Target, a DUF5675 family protein from Gammaproteobacteria (possibly one domain of it): MGSNLKLVTKSIRGIGTFGELFDGNERVCVTVERDWDNNKKEISCIPAGNYQVRRHTSPSKGDCFSLSNPNGGVTVSGPSLRDNCLIHVANYPHEVIGCIGVGSVFMDSKWGVSNSRKTLDMLKEKYPKGFELEIVRL

Starting minibinder, 82 residues: QNSFEDYFDDFMKDFEKALGSSDEEFYDAFEKPFEKFQKDFGMDPDVFKELKKEAKEHPNGKEVFRRYFEDFRDLFLWMRRQ

A model of the two together, with the target as the first chain:
Amino acid sequence: MGSNLKLVTKSIRGIGTFGELFDGNERVCVTVERDWDNNKKEISCIPAGNYQVRRHTSPSKGDCFSLSNPNGGVTVSGPSLRDNCLIHVANYPHEVIGCIGVGSVFMDSKWGVSNSRKTLDMLKEKYPKGFELEIVRL
Amino acid sequence: QNSFEDYFDDFMKDFEKALGSSDEEFYDAFEKPFEKFQKDFGMDPDVFKELKKEAKEHPNGKEVFRRYFEDFRDLFLWMRRQ
């Protein structure tokens, strides 16, 4: 059992989903996802709920994290309602297709997050085996 | 001054001006102001069409747009406080 983190997000249709990742009272980073689109594979952000987040190696994304909540239909690999849902390097909503991008801060003038590579590296160092995650959609 | 609040207030005046119409007149009158809003904030160009579709299924369809604008305002301000 690792740390229990909480991702609290807000969304707006046509732009994306933006959040703060907390470890207790500490904001560890900010996030970017696609907006909700009826849980459609490789389009929508994933549902709110409780996830196991584990270290993962993706052919296209390299060393990252994967999310799973099999009871909610989200698995590392299919068949399921959702699979290949990752936390990876991305700064903008269009760079995540059903995944979660991470960054140090929200951008001032664009709908995105900054310093995504550095932020993912920090998460890998801080949580080398992964973590448990509650996702809350406000 | 062109602060976000001033911009948003002006945009909401266009919205409220359109509210006095029938639903079809509202959609026709509001499309252009909404498309400008979409451009100004870098939004998906199909948002108006999607909201209109949702509004036609809602008992008070114009409220679908009002809630969207309120949610947008809340998100925009929340992100800037970070």
């Amino acid at each position: 059992m690792g740390s229990n983190l909480k991702l609290v997000t807000k969304s707006i249709r046509g732009i994306g989903t933006f959040g703060e990742l907390f470890d207790g009272n500490e904001r560890v980073c900010v996030t970017v996802e696609r907006d909700w689109d009826n849980n459609k594979k490789e389009i929508s952000c994933i549902p709110a709920g409780n996830y196991q987040v584990r270290r993962h190696t993706s052919p296209s994304k390299g060393d990252c994290f994967s999310l799973s909540n099999p009871n909610g239909g989200v698995t590392v690999s299919g068949p399921s309602l959702r699979d290949n849902c990752l936390i990876h390097v991305a700064n903008y909503p269009h760079e995540v297709i059903g995944c979660i991008g991470v960054g140090s801060v929200f951008m001032d003038s664009k709908w995105g997050v900054s310093n995504s590579r550095k932020t993912l590296d920090m998460l890998k160092e801080k949580y080398p085996k992964g973590f448990e995650l509650e996702i809350v959609r406000l | 001054q062109n602060s976000f609040e001033d911009y948003f207030d002006d945009f909401m005046k266009d919205f409220e001006k359109a509210l006095g119409s029938s639903d079809e007149e509202f959609y026709d009158a509001f499309e252009k102001p909404f498309e400008k809003f979409q451009k100004d904030f870098g939004m998906d160009p199909d948002v108006f069409k999607e909201l209109k579709k949702e509004a036609k299924e809602h008992p008070n369809g114009k409220e679908v747009f009002r809630r969207y604008f309120e949610d947008f305002r809340d998100l925009f301000l929340w992100m800037r406080r970070q």

The site on the target consists of strand residues Lys10, Ile12, Ile15, Phe18, Glu20, Arg27 and Val30, plus loop residues Arg13, Gly14, Phe106, Asp108, Ser109, Lys110, Trp111 and Leu138. The binder starts with helix 4 across Ile12, Phe18 and Trp111, and with helix 3 and the preceding loop beside Arg13 to Ile15. All structures and binding effects here are computed, not measured. Each round makes swaps in the baseline, meaning the best binder so far.

Round 1 tries S21A, E70R and F76L. Ser21 and Glu70 have no lasting target contact, while Phe76, on helix 4, rests on the target's Trp111. The swaps leave the predicted hold about as it was, so the baseline stays. Ala21 and Arg70 remain out of contact, and Leu76 still meets Trp111, suggesting that an aliphatic side chain can serve here.

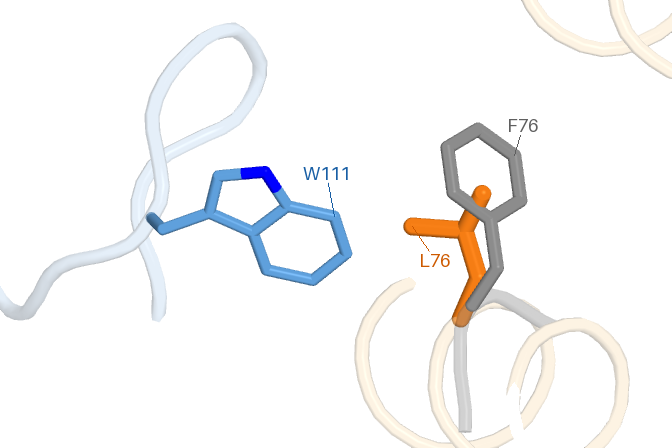
F76L beside the target's Trp111, with the old side chain gray, the new one orange and target residues blue. These views use one predicted model apiece and draw its polar contacts as dashes; the text goes by what most predictions agree on, which may be fewer bonds.

Round 2 combines E50Y, Y68W and W78E. Glu50 on helix 3 grazes the target's Arg13. On helix 4, Tyr68 lies against the target's Ile12 and Arg13 and hydrogen-bonds to the Arg13 backbone, while Trp78 covers its Lys10, Phe18, Gly19, Glu20 and Phe106. With these swaps, predicted affinity drops sharply, and they are discarded. Tyr50 leans on Arg13, Trp68 keeps the hydrogen bond but loses the Arg13 packing, and Glu78 has only a salt bridge to Lys10. The binder's Phe41 and Gln82 also lose hydrogen bonds. An exposed ion pair may be poor payment for broad nonpolar contact, though the blame could be shared.

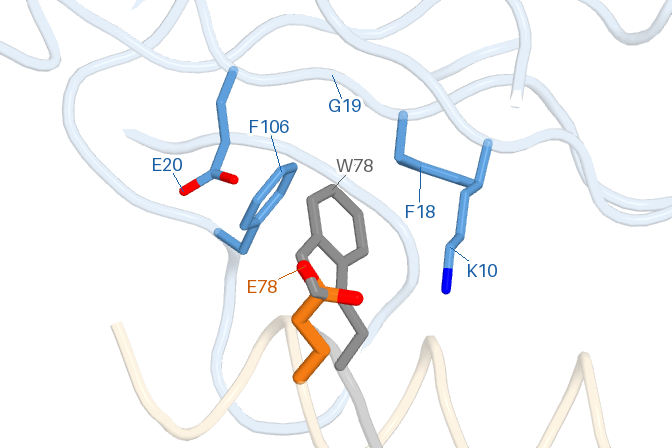
W78E with the target's Lys10, Phe18, Gly19, Glu20 and Phe106.

Round 3 is M43I alone. Met43, in the loop before helix 3, touches the target's Ile15. Predicted binding goes up, and this becomes the baseline. Ile43 contacts both Gly14 and Ile15, and the binder's Val47 now meets the target's Arg13. A stiffer, beta-branched side chain probably seats this loop more snugly than flexible methionine does.

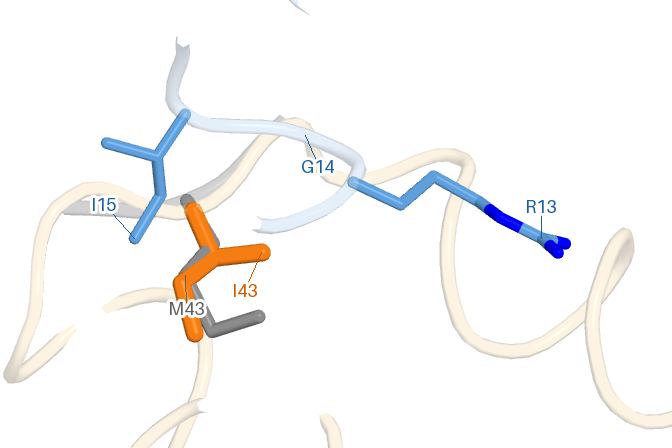
M43I with the target's Arg13, Gly14 and Ile15.

Round 4 brings N2K, F4L and D46K, near the N-terminus and on helix 3, where none of the old residues holds a target contact. The binder bearing them is predicted to underperform the baseline and is dropped. The new residues make no lasting contact either, so the contacts don't explain the loss.

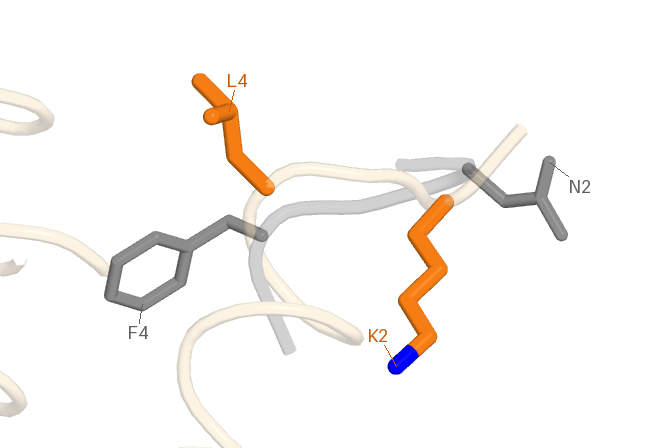
N2K and F4L, with no target residue close enough to draw.

Round 5 tests L51H, D71E and F76V. Leu51 on helix 3 and Asp71 on helix 4 brush the target's Arg13 and Ile12 respectively, and Phe76 rests on its Trp111. The set makes predicted binding weaker and is not kept. His51 loses touch, Glu71 still only brushes Ile12, and Val76 hardly reaches Trp111. The salt bridge from the binder's Glu54 to Arg13 also disappears. Either that or valine's short reach could account for the decline.

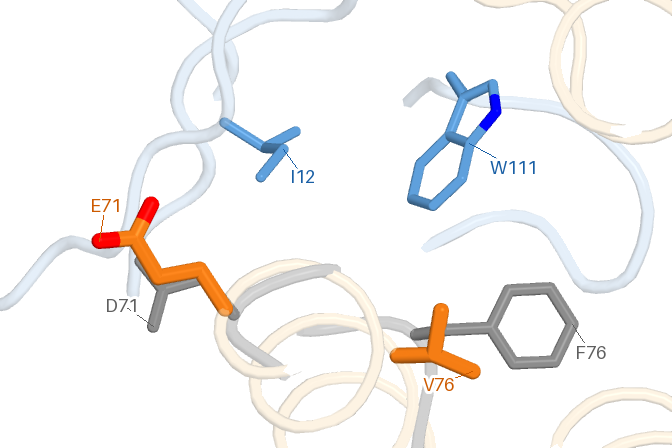
F76V and D71E with the target's Ile12 and Trp111.

Round 6 makes Q1G, F4L and F72I. Gln1 and Phe4 are off the interface, while Phe72 on helix 4 contacts the target's Ile12, Ile15 and Trp111. The modelled hold gets tighter, and all three carry forward. Gly1 stays free, and Ile72 keeps Ile12 and Ile15 but releases Trp111. Leu4, on helix 1, now lies against the target's Ser109, Lys110 and Trp111, with a backbone hydrogen bond to Asp108, which the binder's Ser3 also touches. F4L made no such contacts in round 4, so perhaps the smaller residue at 72 lets helix 1 settle in.

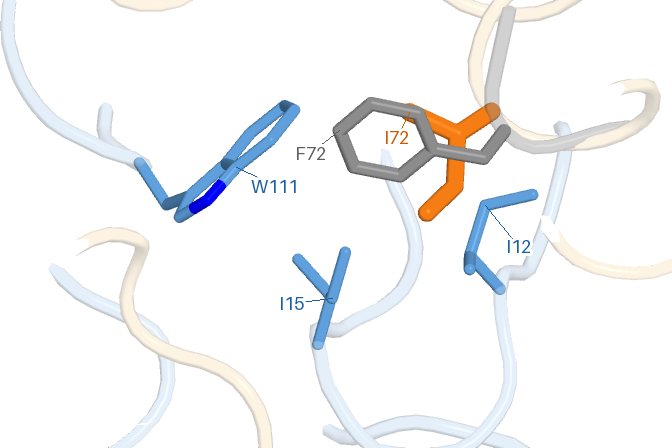
F72I with the target's Ile12, Ile15 and Trp111.

Round 7 tries S3T, V47A and W78I. Ser3 touches the target's Asp108, Val47 its Arg13, and Trp78 now spreads over its Val8, Lys10, Phe18, Gly19, Glu20 and Leu138. Affinity is expected to increase, making this the new baseline. Thr3 and Ala47 keep the same partners, while Ile78 touches only Lys10 and Glu20. The binder's Asp71 gains a salt bridge to Lys10, and its Asp74 moves against that lysine too. Removing the bulky indole may let these acidic residues close in, though no swap is tested separately.

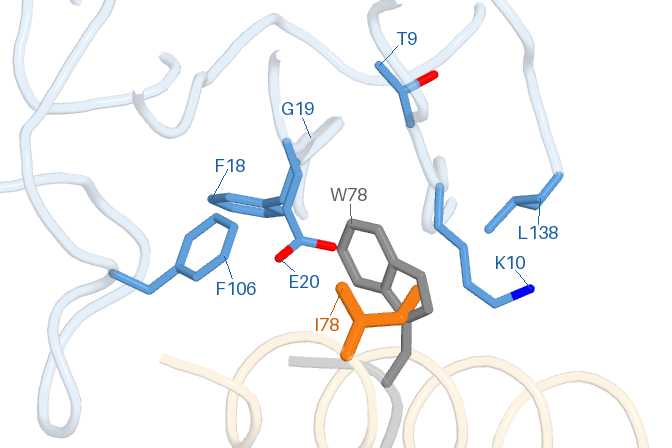
W78I with the target's Thr9, Lys10, Phe18, Gly19, Glu20, Phe106 and Leu138.

Round 8 is F41W, L51F and I78V. Phe41 on helix 2 contacts the target's Ile15 and Trp111, with a backbone hydrogen bond to the latter. Leu51 skims the target's Arg13, and Ile78 meets its Lys10 and Glu20. Computed binding goes down, so the baseline stands. Trp41 retains only the hydrogen bond, Phe51 adds nothing, and Val78 just grazes Glu20. The binder's Leu4 also loses its hold on the target's Asp108 to Lys110, possibly crowded out by the tryptophan.

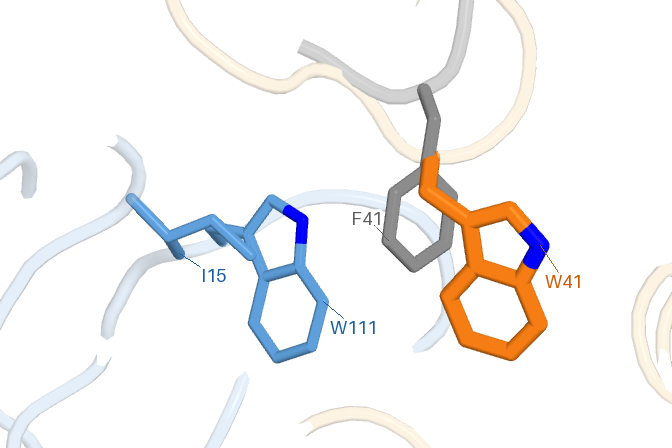
F41W with the target's Ile15 and Trp111.

Round 9 takes F76L by itself, replacing the ring that rests on the target's Trp111. This binder is predicted to perform like the baseline, which is retained. Leu76 keeps the contact, so aromatic stacking seems unnecessary here.

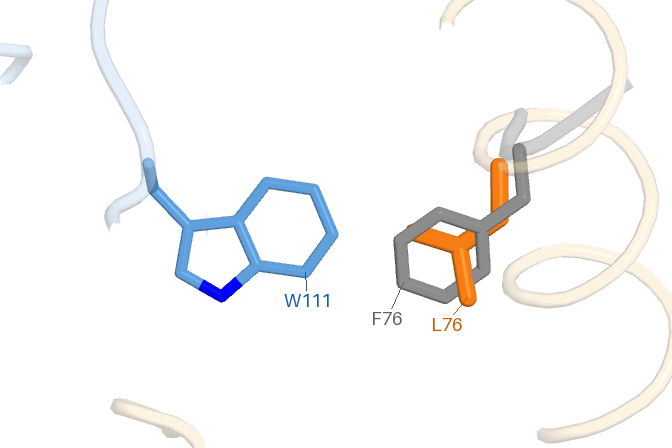
F76L with the target's Trp111.

Round 10 tests N2K, E35K and R66Q. Asn2 brushes the target's Ser109, while Glu35 on helix 2 and Arg66 on helix 4 have no steady partner. The swaps make no real difference to predicted binding and are left behind. Lys2 brushes Ser109 in turn and the others stay clear, which probably explains why the charge changes matter so little.

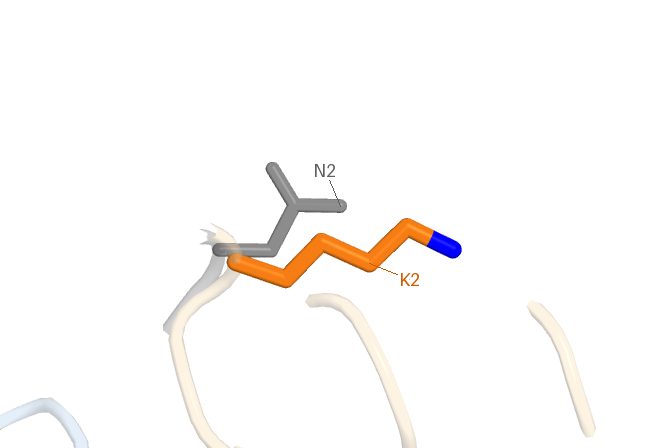
N2K, with no target residue near enough to show.

Round 11 combines L4T, A47L and E50F. Leu4 lies along the target's Asp108 to Trp111, Ala47 contacts its Arg13, and Glu50 skims that arginine. The predicted hold becomes much looser, and the set is rejected. Thr4 hydrogen-bonds to the Asp108 and Ser109 backbone but packs only against Trp111, while Leu47 and Phe50 both press on Arg13. Lost nonpolar contact at 4 could be responsible, as could replacing an acid with bulk beside the arginine.

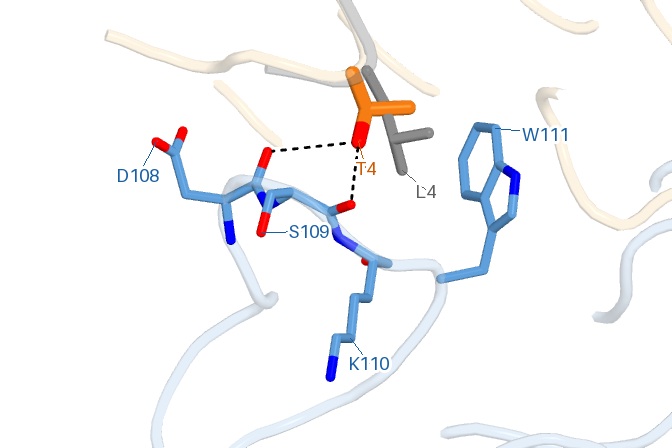
L4T with the target's Asp108, Ser109, Lys110 and Trp111.

Round 12 brings N2K, A29E and D46K. Of the old residues, only Asn2 reaches the target, lightly, at Ser109. Affinity is expected to stay put, and so does the baseline. Lys2 keeps that faint contact, while Glu29 on helix 2 and Lys46 on helix 3 find no partner.

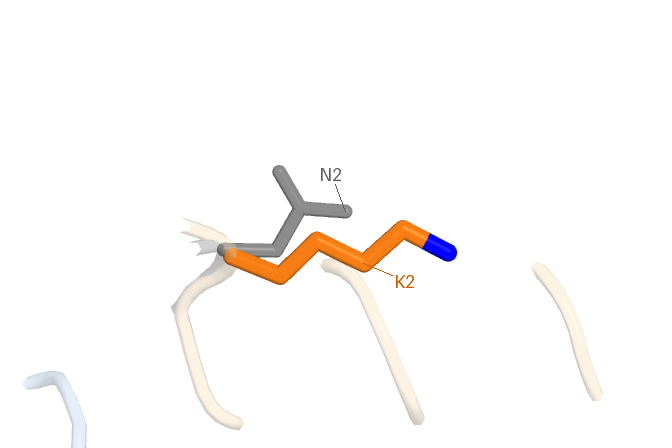
N2K, with no target residue within drawing range.

Round 13 pairs N2K and D46K with E31R. Glu31 on helix 2, like Asp46, is off the interface, and Asn2 skims the target's Ser109. Modelled binding stays about level, so nothing carries forward. Lys2 remains marginal and Arg31 and Lys46 make no contact, so the added positive charge apparently goes unused.

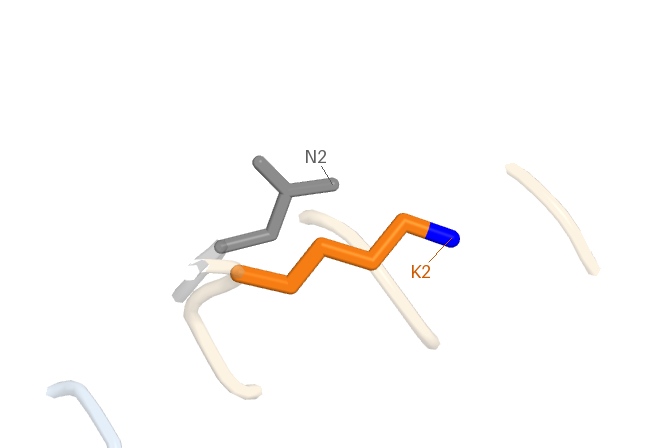
N2K, shown without target residues because none is close enough.

Round 14 tries N2D, A47S and E54D. Asn2 skims the target's Ser109, while on helix 3 Ala47 contacts its Arg13 and Glu54 forms a salt bridge with it. This binder is predicted to fall far short of the baseline and is dropped. Asp2 is still marginal, Ser47 only grazes Arg13 and Gly14, and Asp54 loses the bridge. Aspartate has the same charge as glutamate but is one carbon shorter, so reach may be the problem. The binder's Asp74 and Ile78 also slip off the target's Lys10.

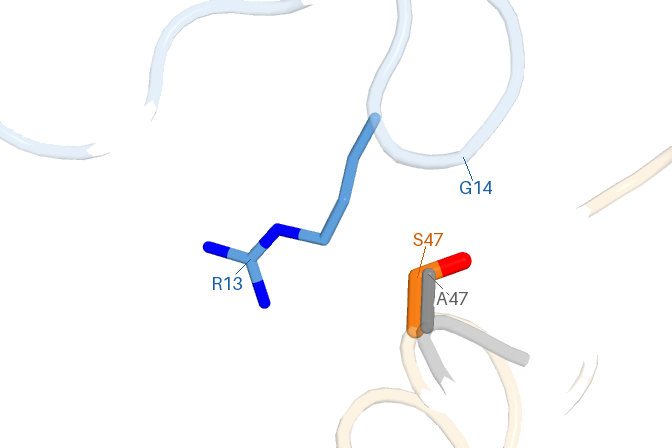
A47S with the target's Arg13 and Gly14.

Round 15 is I43L, D44V and E50L. Ile43 contacts the target's Gly14 and Ile15, Asp44 sits against Gly14 with a backbone hydrogen bond, and Glu50 skims the target's Arg13. The swaps weaken predicted binding and are not kept. Val44 preserves the Gly14 contacts and Leu50 stays peripheral, but Leu43 touches only Ile15, as methionine did. That fits a preference for beta branching at 43, although removing acids near Arg13 may also cost something.

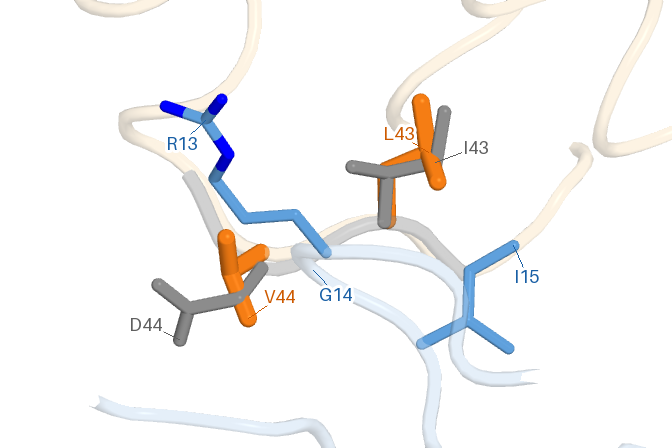
I43L and D44V with the target's Arg13, Gly14 and Ile15.

Round 16 tests F37M, I72M and F76L. Phe37 on helix 2 is off the interface, Ile72 now contacts just the target's Ile12, and Phe76 its Trp111. The computed hold is looser, so the baseline remains. Met37 stays clear and Leu76 keeps Trp111, but Met72 trades Ile12 for Ile15 and Trp111. Since F76L alone was neutral, suspicion falls on that shift or on altered packing inside the binder at 37.

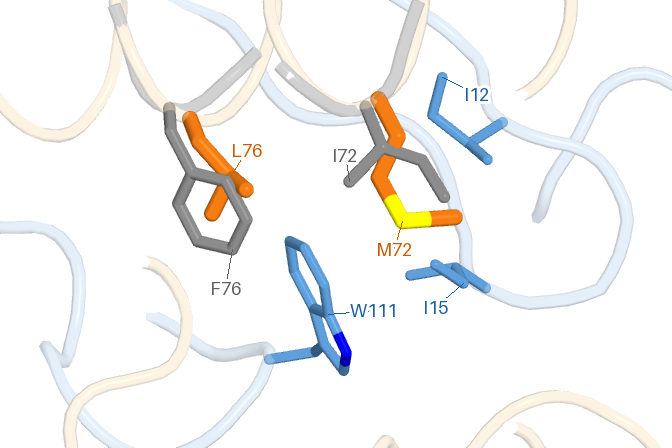
I72M and F76L with the target's Ile12, Ile15 and Trp111.

Round 17 is F41G alone, removing the ring that touches the target's Ile15 and Trp111. Predicted affinity stays about the same, and the baseline keeps Phe41. Gly41 loses the packing but preserves the backbone hydrogen bond to Trp111, so the ring seems to add little.

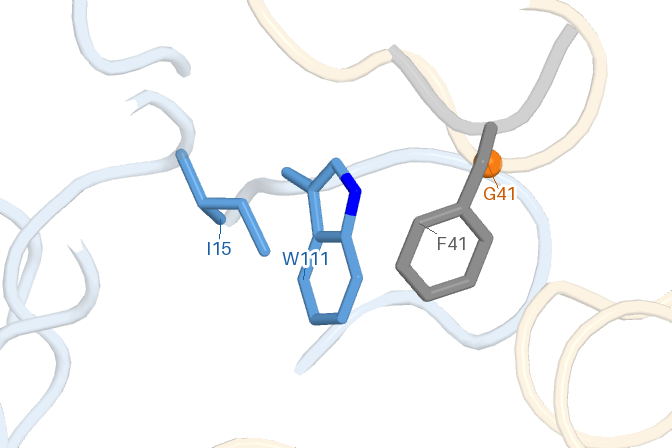
F41G with the target's Ile15 and Trp111.

Round 18 makes N2R, L51Y and I72Y. Asn2 and Leu51 lightly touch the target's Ser109 and Arg13 respectively, and Ile72 rests on its Ile12. Predicted binding goes down steeply, and the swaps are discarded. Arg2 remains marginal, Tyr51 loses contact, and Tyr72 meets Ile12 and Ile15. The binder's Phe41 comes off Ile15 and its Ile78 off the target's Lys10. A large ring with a hydroxyl may fit poorly in this nonpolar spot, though Tyr51 could also disturb the binder's own packing.

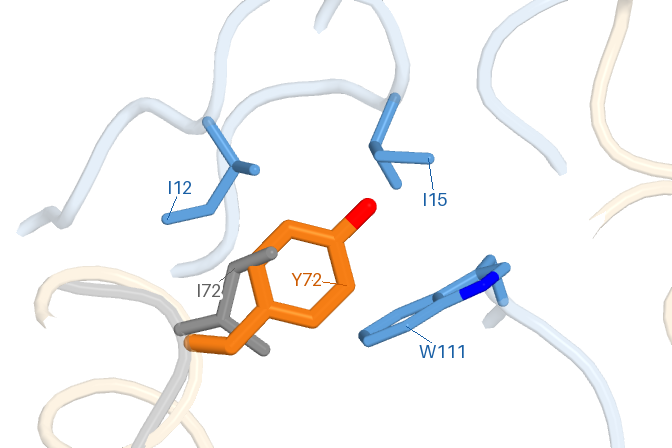
I72Y with the target's Ile12, Ile15 and Trp111.

The best design overall is the round 7 binder, carrying Q1G, S3T, F4L, M43I, V47A, F72I and W78I. It is predicted to bind far better than the start, with a confidently modelled interface.

Final sequence: GNTLEDYFDDFMKDFEKALGSSDEEFYDAFEKPFEKFQKDFGIDPDAFKELKKEAKEHPNGKEVFRRYFEDIRDLFLIMRRQ

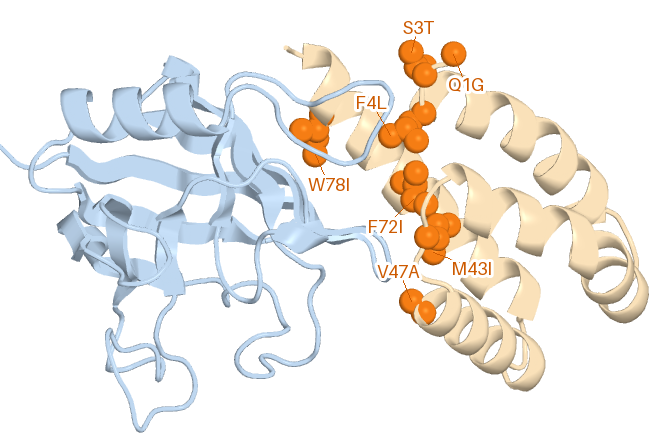
The final complex, with the target pale blue, the binder pale orange and side chains that differ from the start as orange spheres.

For this target, the predictions favor a nonpolar center flanked by acidic residues. The binder's Leu75, Phe76 and Met79 cover the patch formed by the target's Phe18, Phe106 and Trp111, with leucine serving equally at 76. Leu4 adds contact along the target's Asp108 to Trp111. Isoleucine is favored at 43, against the target's Gly14 and Ile15, and appears in improved designs at 72, against Ile12, and at 78, against Lys10 and Glu20. Around the target's Arg13, the best model has a small Ala47, Tyr68 bonding to the backbone, and Glu54 long enough for a salt bridge. The binder's Asp71 and Arg81 pair with the target's Lys10 and Glu20 respectively, while 41 and 44 hydrogen-bond through their backbones.

The predictions disfavor designs with large hydrophobic replacements at 50 or 51, tryptophan at 41 or 68, methionine or tyrosine at 72, shorter residues at 4 or 54, valine at 76 or 78, or glutamate at 78. These were all tried alongside other swaps, so each is a suspect rather than a proven cause. Changing charges away from the interface brings no predicted gain.